The target is a response regulator from Spirosoma; the sequence shown may be one domain of it.

Target sequence: MKLTGHSISSRTASKPVRIFLVEDNEDQGTLIQKIVQQSLPNVQVIWARSPKEALVQLDAWTYQEWEIPKLILMDLYMPDRIDGLALLEYIKNMPFPLGQVPVVTFSSSDNSADILKTYELGASSYLKKPVDYDQWLLYFQTLGSYWLETVTLPANRYRL

Starting binder, a 79-residue minibinder: MSERAREVLEQLRRHLAEIRASGRPAIVRAYARDPETGEEYPIQRMMIGPDASEEELRGMAEYLVKKEPGAELEPRLER

Backbone model:
């Protein structure tokens, strides 16, 4: 059977899953790319180095639905907390499907008021950045298990 | 911090002790229970690592209480 008027044959069995990373520190962004490559080999990282770059990329995805990431990882401080919170709020107010992409914030900070505000704005989780490389690998394995694969869980389970 | 939040925080502390012993991050799924009907429903998943701080748990507890005022709250380690 032929599809007329529109070719979709270029979409074969598996596309790489995409994570959108928003991180303004070059060393941290490079580290996270290495960790993802090691712990989640079928995952591509799209890396925005500022909230401004992130907004450009997010706006582009409104016209490229097939390219939308399955998970957004963002630093809270870029360079200040206000910048991260503003980006989180922007993402979560975007129309379907982008507004429903899970966002995990991560930070060197563990201030409880920031954590509360982050969850109130719709973050799926808040993570303090581990210092240990092996913990980073385990964190990304856990993220992969729950946010990159859990979309297919049976409906008869309570899930968020 | 409210009494309800302190109760949730105590439960999260017990889970953190298990997470630290395992050396691996885990998902905690928080449930709410309707005090009238006894029905349970999940309200939030949160990832907690072995390096989680007291302030992290405090923020989580305060959020859960705010999210479901009046419900009995029970965070559970997910396998």
């Amino acid at each position: 059977m032929k599809l007329t008027g529109h070719s979709i044959s270029s979409r074969t069995a598996s596309k790489p899953v995409r994570i959108f990373l928003v991180e303004d520190n070059e060393d941290q962004g490079t580290l996270i790319q290495k960790i993802v490559q090691q712990s989640l080999p079928n995952v591509q990282v799209i890396w925005a180095r500022s909230p401004k770059e992130a907004l450009v990329q997010l706006d582009a995805w409104t016209y490229q639905e097939w390219e939308i990431p399955k998970l957004i990882l963002m630093d809270l401080y870029m360079p200040d907390r206000i910048d991260g919170l503003a980006l989180l709020e922007y993402i979560k107010n975007m129309p379907f499907p982008l507004g429903q992409v899970p966002v995990v914030t991560f930070s060197s900070s563990d201030n409880s008021a920031d954590i509360l505000k982050t969850y109130e704005l719709g973050a799926s989780s808040y993570l303090k950045k581990p210092v240990d490389y092996d913990q980073w690998l385990l964190y990304f394995q856990t993220l992969g298990s729950y946010w990159l694969e859990t979309v297919t869980l049976p409906a008869n389970r309570y899930r968020l | 911090m409210s009494e309800r939040a302190r109760e949730v925080l105590e439960q999260l502390r017990r889970h953190l002790a298990e997470i630290r012993a395992s050396g691996r991050p885990a998902i905690v799924r928080a449930y709410a229970r309707d005090p009238e009907t006894g029905e349970e429903y999940p309200i939030q998943r949160m990832m907690i690592g072995p390096d989680a701080s007291e302030e992290e748990l405090r923020g989580m507890a305060e959020y859960l209480v705010k999210k479901e005022p009046g419900a009995e709250l029970e965070p559970r380690l997910e396998r």

All structures and outcomes below are computed, not measured: the effect of each sequence change is inferred from how a structure prediction model scores the interface, and whether any of these designs really binds is unknown.

Trial 1 combines Q44L + P50M in the starting design, which serves as the first working design. In the binder, Q44 sits on strand 2 and packs against the target's Y119, while P50, in the loop before helix 2, rests on the target's Q135. The predicted effect is strongly negative, and the working design stays unchanged. L44 still covers Y119, but M50 makes only slight contact with Q135, L138 and Y139, and G23 and R45 of the binder lose contacts with Q135 and L160. Swapping a polar side chain for a greasy one at 44 may be part of the cost, though the pair cannot be separated here.

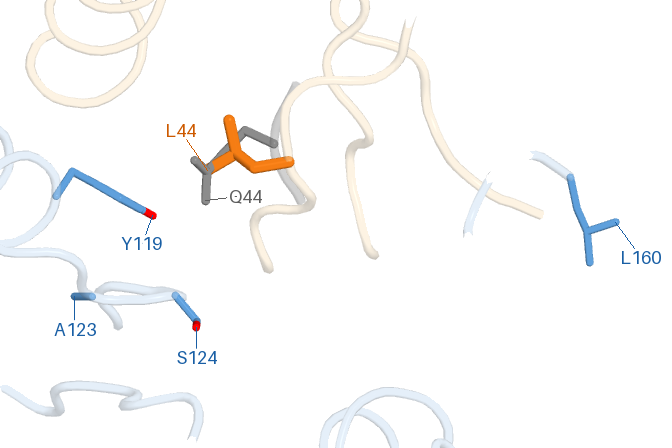
Close-up of Q44L, with the old side chain in gray, the new one in orange and the target's Y119, A123, S124 and L160 in blue. Each close-up shows one of several predicted models, with close polar atoms joined by dashes; the description keeps to bonds found in a majority of the models.

Trial 2 makes the single edit P50A, at the same loop position over the target's Q135. The edit is predicted to be tolerated, with a score about level with the working design, which is kept. A50 only grazes Q135 and Y139. The small loss of contact seems to matter little, which suggests that P50's packing contributes little to the modelled interface.

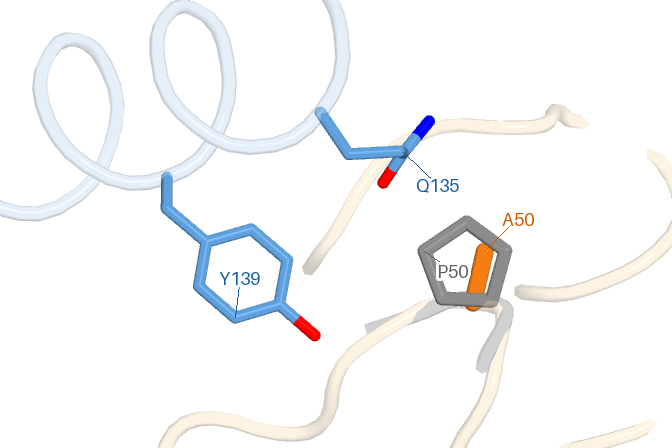
Close-up of P50A, with the target's Q135 and Y139.

Trial 3 combines I27Y + R45Y. I27, on strand 1, packs on the target's T142 and Y146. R45, on strand 2, lies against Y146 and L160, and its side chain hydrogen-bonds to the backbone of L160. By the score the double edit is far inferior, and neither change is carried forward. Y27 keeps its old contacts and adds packing and a hydrogen bond to W147, but Y45 retains only Y146. The likely weak point is position 45, where tyrosine gives up the arginine's contacts with L160, although the added bulk at 27 could also contribute.

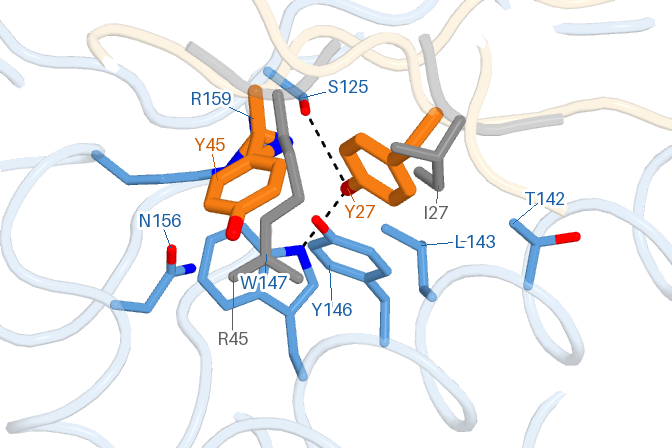
Close-up of I27Y and R45Y, with the target's S125, T142, L143, Y146, W147, N156 and R159.

Trial 4 tests R45P alone, replacing the same arginine that reaches Y146 and L160 on the target. The edit is predicted to be severely damaging, so R45 remains. P45 packs on Y146 and W147, and the binder's R29 gains a hydrogen bond to Y146, yet the link to L160 is gone and E55 no longer packs on D110. Proline lacks both the charged side chain and a backbone N–H, a poor match for a strand position, which probably outweighs the new aromatic contact.

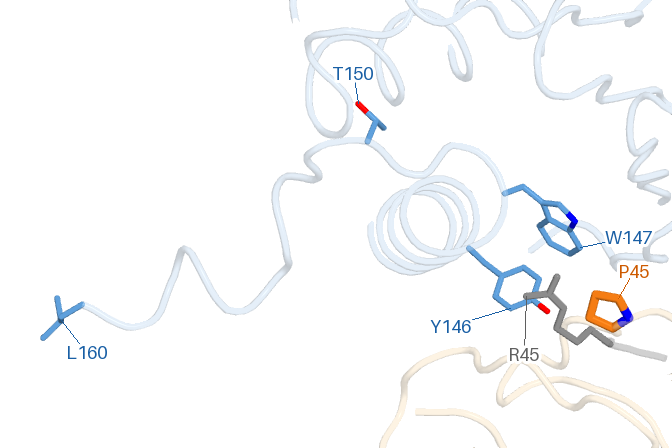
Close-up of R45P, with the target's Y146, W147, T150 and L160.

Trial 5 joins R24N + E40K. R24 is a loop residue whose side chain packs on the target's L138; E40, on strand 2, has no steady contact with the target. The pair is inferior by the score, and the working design stands. N24 hardly reaches L138, K40 remains without a steady contact, and R45 loses its packing on L160. The shorter asparagine covers less of L138, a plausible contributor, but the share of each edit is unresolved.

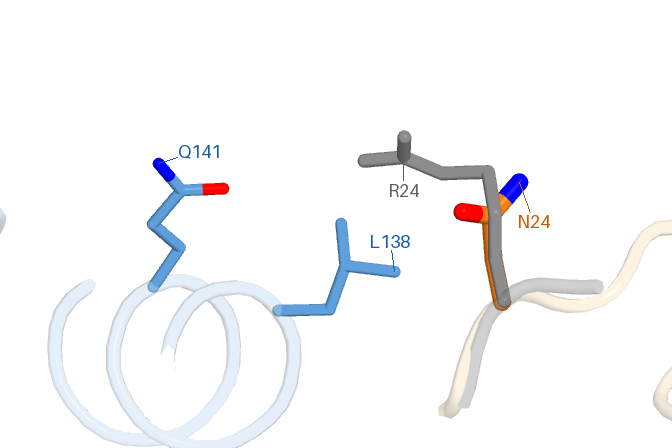
Close-up of R24N, with the target's L138 and Q141.

Trial 6 introduces G23V + G59N. G23, in a loop, hydrogen-bonds through its backbone to the target's Q135; G59, on helix 2, lies lightly against S112, I115 and L116. The predicted effect is strongly negative, and both glycines are retained. The model no longer places the binder with confidence, so no new contacts can be read. Both edits put a side chain where there was none, and crowding at one or both sites is a reasonable guess.

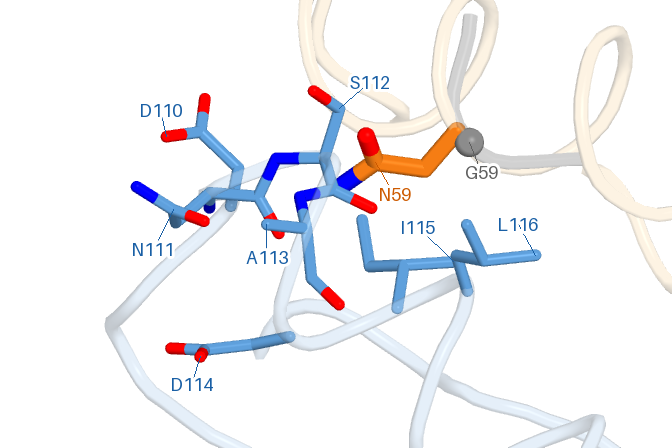
Close-up of G59N, with the variant laid onto the earlier design's pose and the target's D110, N111, S112, A113, D114, I115 and L116.

Trial 7 changes E56L on helix 2, where the glutamate packs on the target's I115. The score barely moves, so the edit counts as tolerated but is not adopted. L56 packs on I115 and also on Y126, and the binder's D51 gains packing on P130, while R45 loses L160. Leucine is a natural partner for a greasy isoleucine, and that gain may simply be offset by the loss at R45.

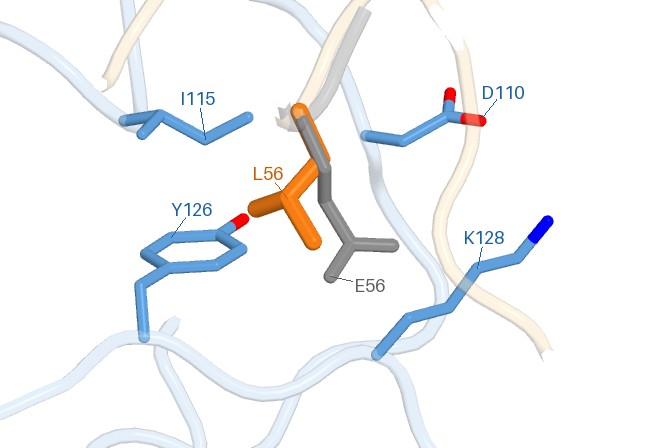
Close-up of E56L, with the target's D110, I115, Y126 and K128.

Trial 8 pairs Q44L + E56K, two positions already introduced: Q44 packs on the target's Y119 and E56 on I115. The combination is predicted to be highly damaging, and the working design is unchanged. Neither new residue has a reliable placement. Since leucine at 56 is tolerated, losing the glutamate's negative charge does not look harmful in itself; the lysine's positive charge, the leucine at 44, or both may be at fault.

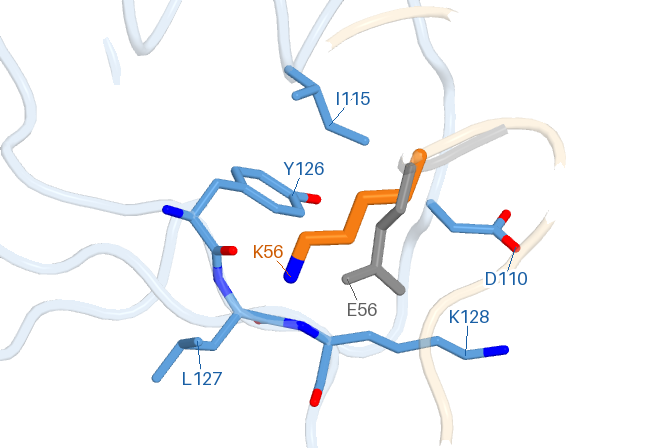
Close-up of E56K, with the variant laid onto the earlier design's pose and the target's D110, I115, Y126, L127 and K128.

Trial 9 combines M46Y + E78F. M46, on strand 2, packs on the target's Y119, whereas E78, on strand 3 near the binder's end, has no steady contact. The pair is superior by the score, and both edits enter the working design. The binder shifts its pose. Y46 packs on Y119 and S124, F78 packs on Y146, the side chain of Q44 hydrogen-bonds to the backbone of G122, and R45 gains a backbone hydrogen bond to S124 and packing on W147. Contacts from G23 and P50 to Q135, and from R45 to L160, disappear. Two aromatic residues facing target tyrosines probably help, but this trial does not divide the credit.

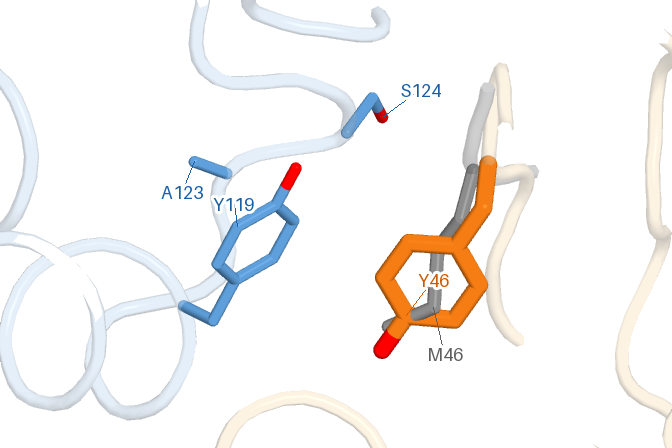
Close-up of M46Y, with the old binder laid onto the new pose and the target's Y119, A123 and S124.

Trial 10 applies Y46M to the new working design, leaving F78 in place; Y46 here packs on the target's Y119 and S124. The predicted effect is negative, and the tyrosine stays. M46 touches only Y119, and the pose shifts again. G23 recovers its hydrogen bond to Q135, R24 packs on L138 and Q44 packs on Y119, but Q44 loses the backbone of G122, and the backbones of R45 and M47 lose their hydrogen bonds to S124. The tyrosine therefore appears to carry at least part of the earlier gain, perhaps because its larger aromatic ring covers more of the target.

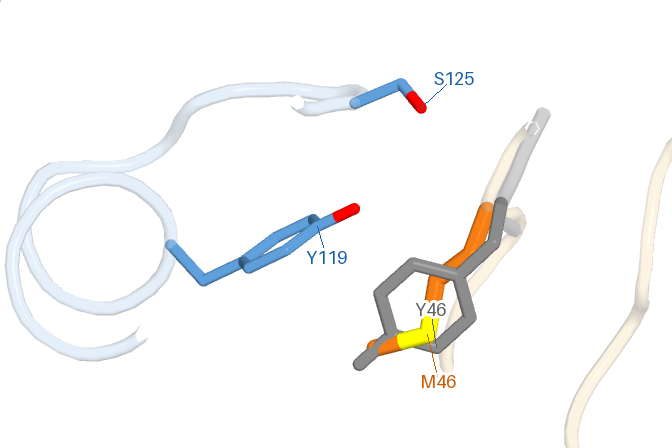
Close-up of Y46M, with the old binder laid onto the new pose and the target's Y119 and S125.

Trial 11 repeats Y46M and adds I27F, on strand 1, where I27 now packs on the target's Y146. The double edit is far inferior by the score and is dropped. F27 packs on T142 and Y146, S53 and E55 gain hydrogen bonds to D110 and S112, and the contacts of Q44, R45 and M47 with G122 and S124 are lost. E56 also comes close to D110, where like charges would repel. The drop is larger than with Y46M alone, so phenylalanine at 27 offers no rescue and may add to the harm.

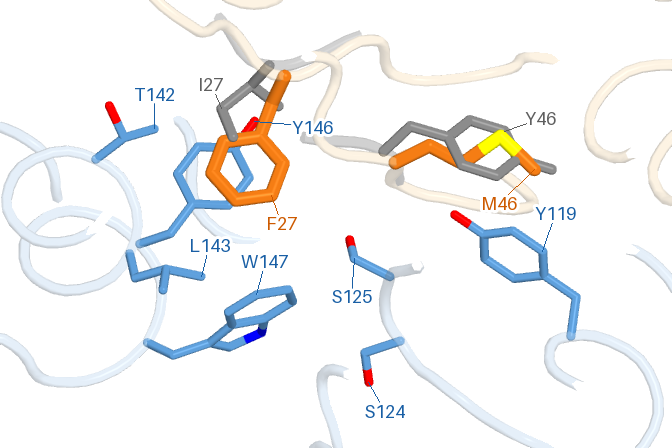
Close-up of I27F and Y46M, with the old binder laid onto the new pose and the target's Y119, S124, S125, T142, L143, Y146 and W147.

Trial 12 makes Y46A + E56K. Y46 packs on the target's Y119 and S124; in this pose E56 packs on I115 and Y119 and hydrogen-bonds to Y119. The pair is predicted to be severely damaging, and neither edit is kept. No dependable placement remains for either new residue. One change removes an aromatic side chain and the other reverses a charge, and this result alone cannot rank them.

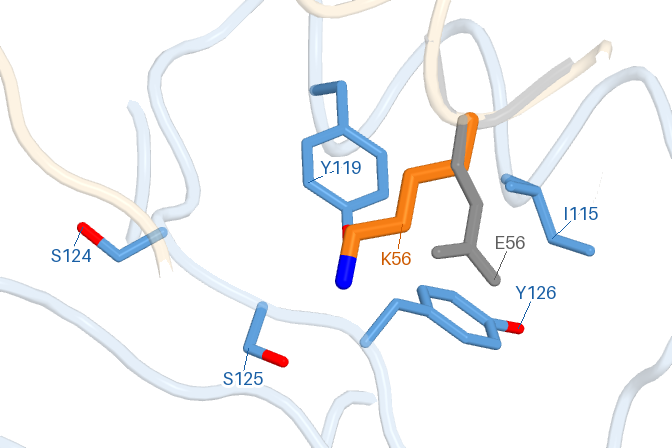
Close-up of E56K, with the variant laid onto the earlier design's pose and the target's I115, Y119, S124, S125 and Y126.

Trial 13 tests Y46A by itself, removing the tyrosine that covers Y119 and S124. It is inferior by the score, though by less than when E56K accompanies it, and Y46 is retained. A46 only brushes Y119, S124 and S125. As the pose shifts, Q44 trades the backbone of G122 for that of S124 and packs on Y119, while R45 and M47 lose their backbone hydrogen bonds to S124. Alanine is probably too small to fill the tyrosine's place.

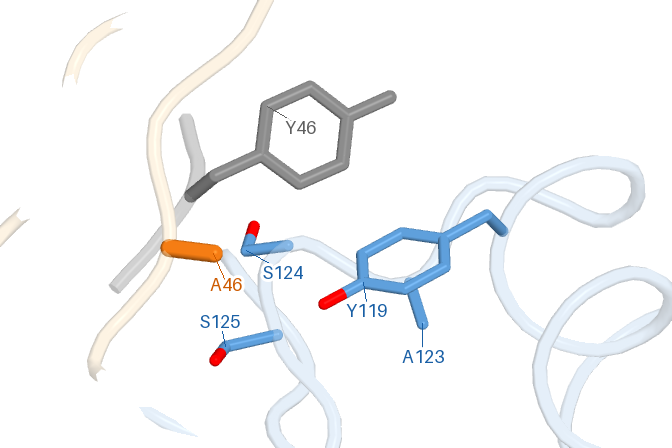
Close-up of Y46A, with the target's Y119, A123, S124 and S125.

Trial 14 isolates Q44L in the working design, where the side chain of Q44 hydrogen-bonds to the backbone of the target's G122. The edit is predicted to be strongly damaging, and the glutamine stays. L44 has no trustworthy position in the model. Leucine cannot form the hydrogen bond that glutamine makes, which fits the outcome.

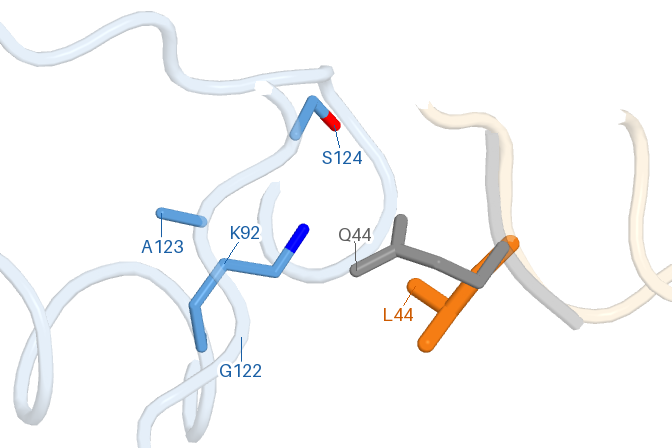
Close-up of Q44L, with the variant laid onto the earlier design's pose and the target's K92, G122, A123 and S124.

Trial 15 replaces a loop proline, P25V, which packs on the target's L138 and Y139. The predicted effect is strongly negative, and P25 remains. V25 keeps both contacts and adds T142, and S53 and E55 gain contacts with D110, but the pose shifts and Q44, R45 and Y46 lose contacts with G122 or S124. Valine lacks proline's rigid ring, so the loop may hold its shape less well.

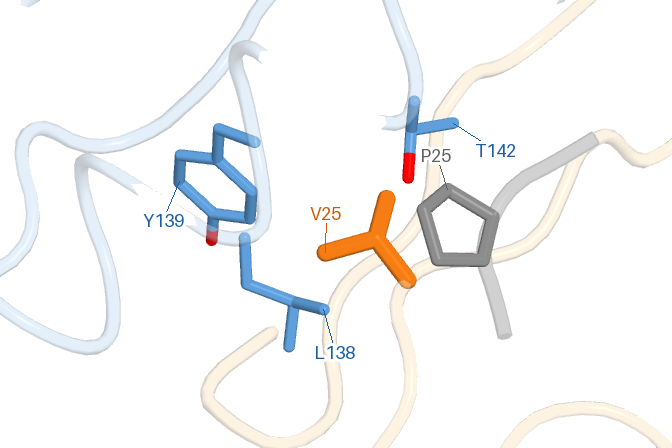
Close-up of P25V, with the target's L138, Y139 and T142.

Trial 16 makes the edit R79M at the binder's last residue, where the arginine only skims the target's Y146. The edit is predicted to be advantageous, and M79 joins the working design. The methionine has no steady contact with the target, so the contacts do not explain the gain.

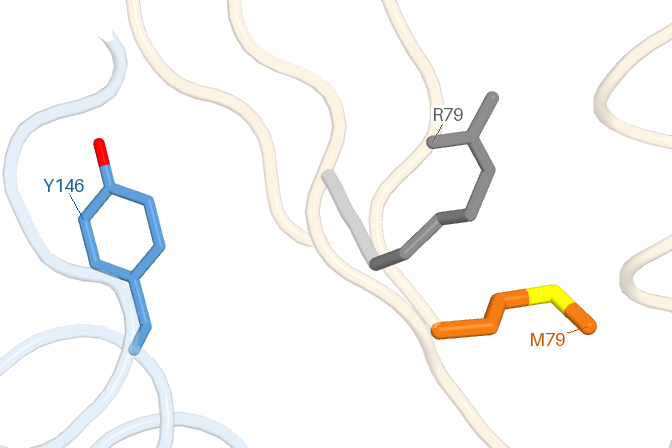
Close-up of R79M, with the target's Y146.

Trial 17 enlarges a small residue on strand 1, A26L; the alanine lies lightly against the target's T142. By the score the variant is far inferior, and A26 is kept. The model gives no confident placement for L26. The extra bulk may not fit so close to the target.

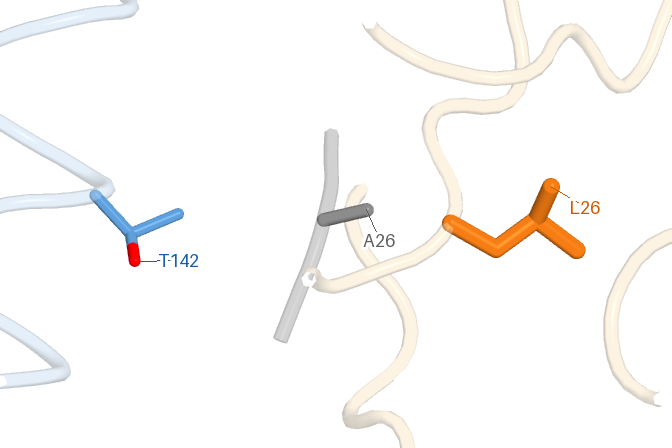
Close-up of A26L, with the variant laid onto the earlier design's pose and the target's T142.

Trial 18 returns to Y46M, now with M79 present; Y46 still packs on the target's Y119 and S124. The edit is predicted to be highly damaging, and the tyrosine stays. M46 keeps Y119 only, and Q44, R45 and M47 again lose their hydrogen bonds to G122 and S124. The smaller, non-aromatic side chain is again the likely cause, but the contacts do not show why the penalty exceeds that in trial 10.

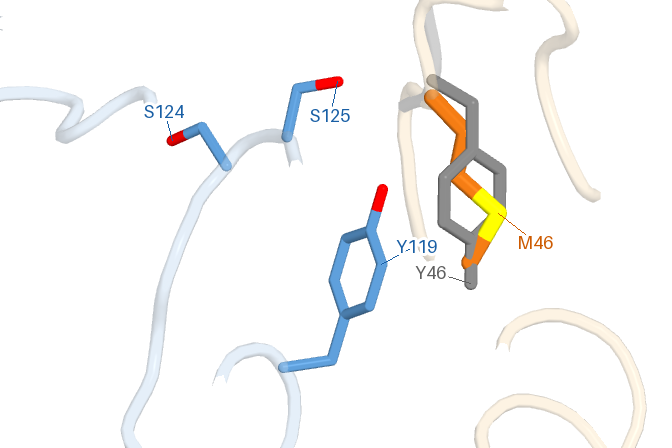
Close-up of Y46M, with the old binder laid onto the new pose and the target's Y119, S124 and S125.

The best design overall is the starting sequence with M46Y + E78F + R79M, and it is predicted to be superior to the start.

Final binder: MSERAREVLEQLRRHLAEIRASGRPAIVRAYARDPETGEEYPIQRYMIGPDASEEELRGMAEYLVKKEPGAELEPRLFM

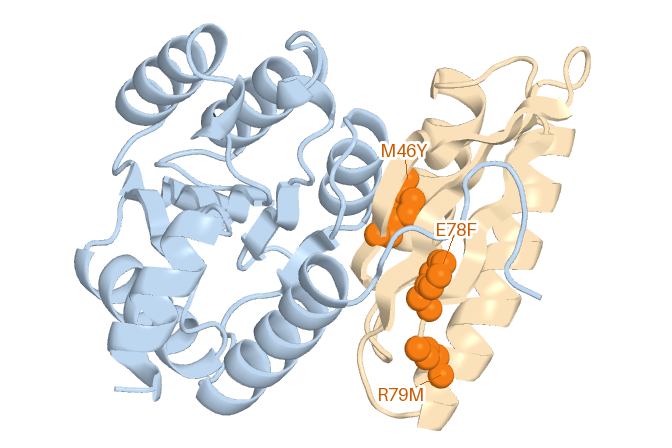
The whole final complex, with the target in pale blue, the binder in pale orange and the side chains that differ from the start as orange spheres.

For this target, the predictions favor a binder whose strand 2 runs along the target's 122–125 stretch. Position 46 calls for a large aromatic side chain: tyrosine covers Y119 and S124, and both methionine and alanine score worse. Position 44 calls for a polar side chain that can reach the backbone of G122; leucine fails there alone and in both pairs. Position 45 favors arginine. Proline is strongly damaging, and tyrosine fares badly too, though only alongside I27Y. M47, never varied, packs on S125, L127, Y139, T142 and L143, a greasy patch that suits its side chain.

On the neighboring surface, P25 is worth keeping against L138 and Y139, as is a small residue at 26. Isoleucine at 27 packs on T142 and Y146, and neither aromatic replacement helps, although each was tried only with another edit. At 56, glutamate and leucine are both tolerated in the early pose, while lysine is best avoided: it appears only in strongly damaging pairs, one of them clearly worse than its partner edit alone. Glycines 23 and 59 are safer left alone, with the doubt that they were changed together. Position 50 accepts alanine. The benefit of F78 is unproven by itself, and that of M79 is predicted but unexplained.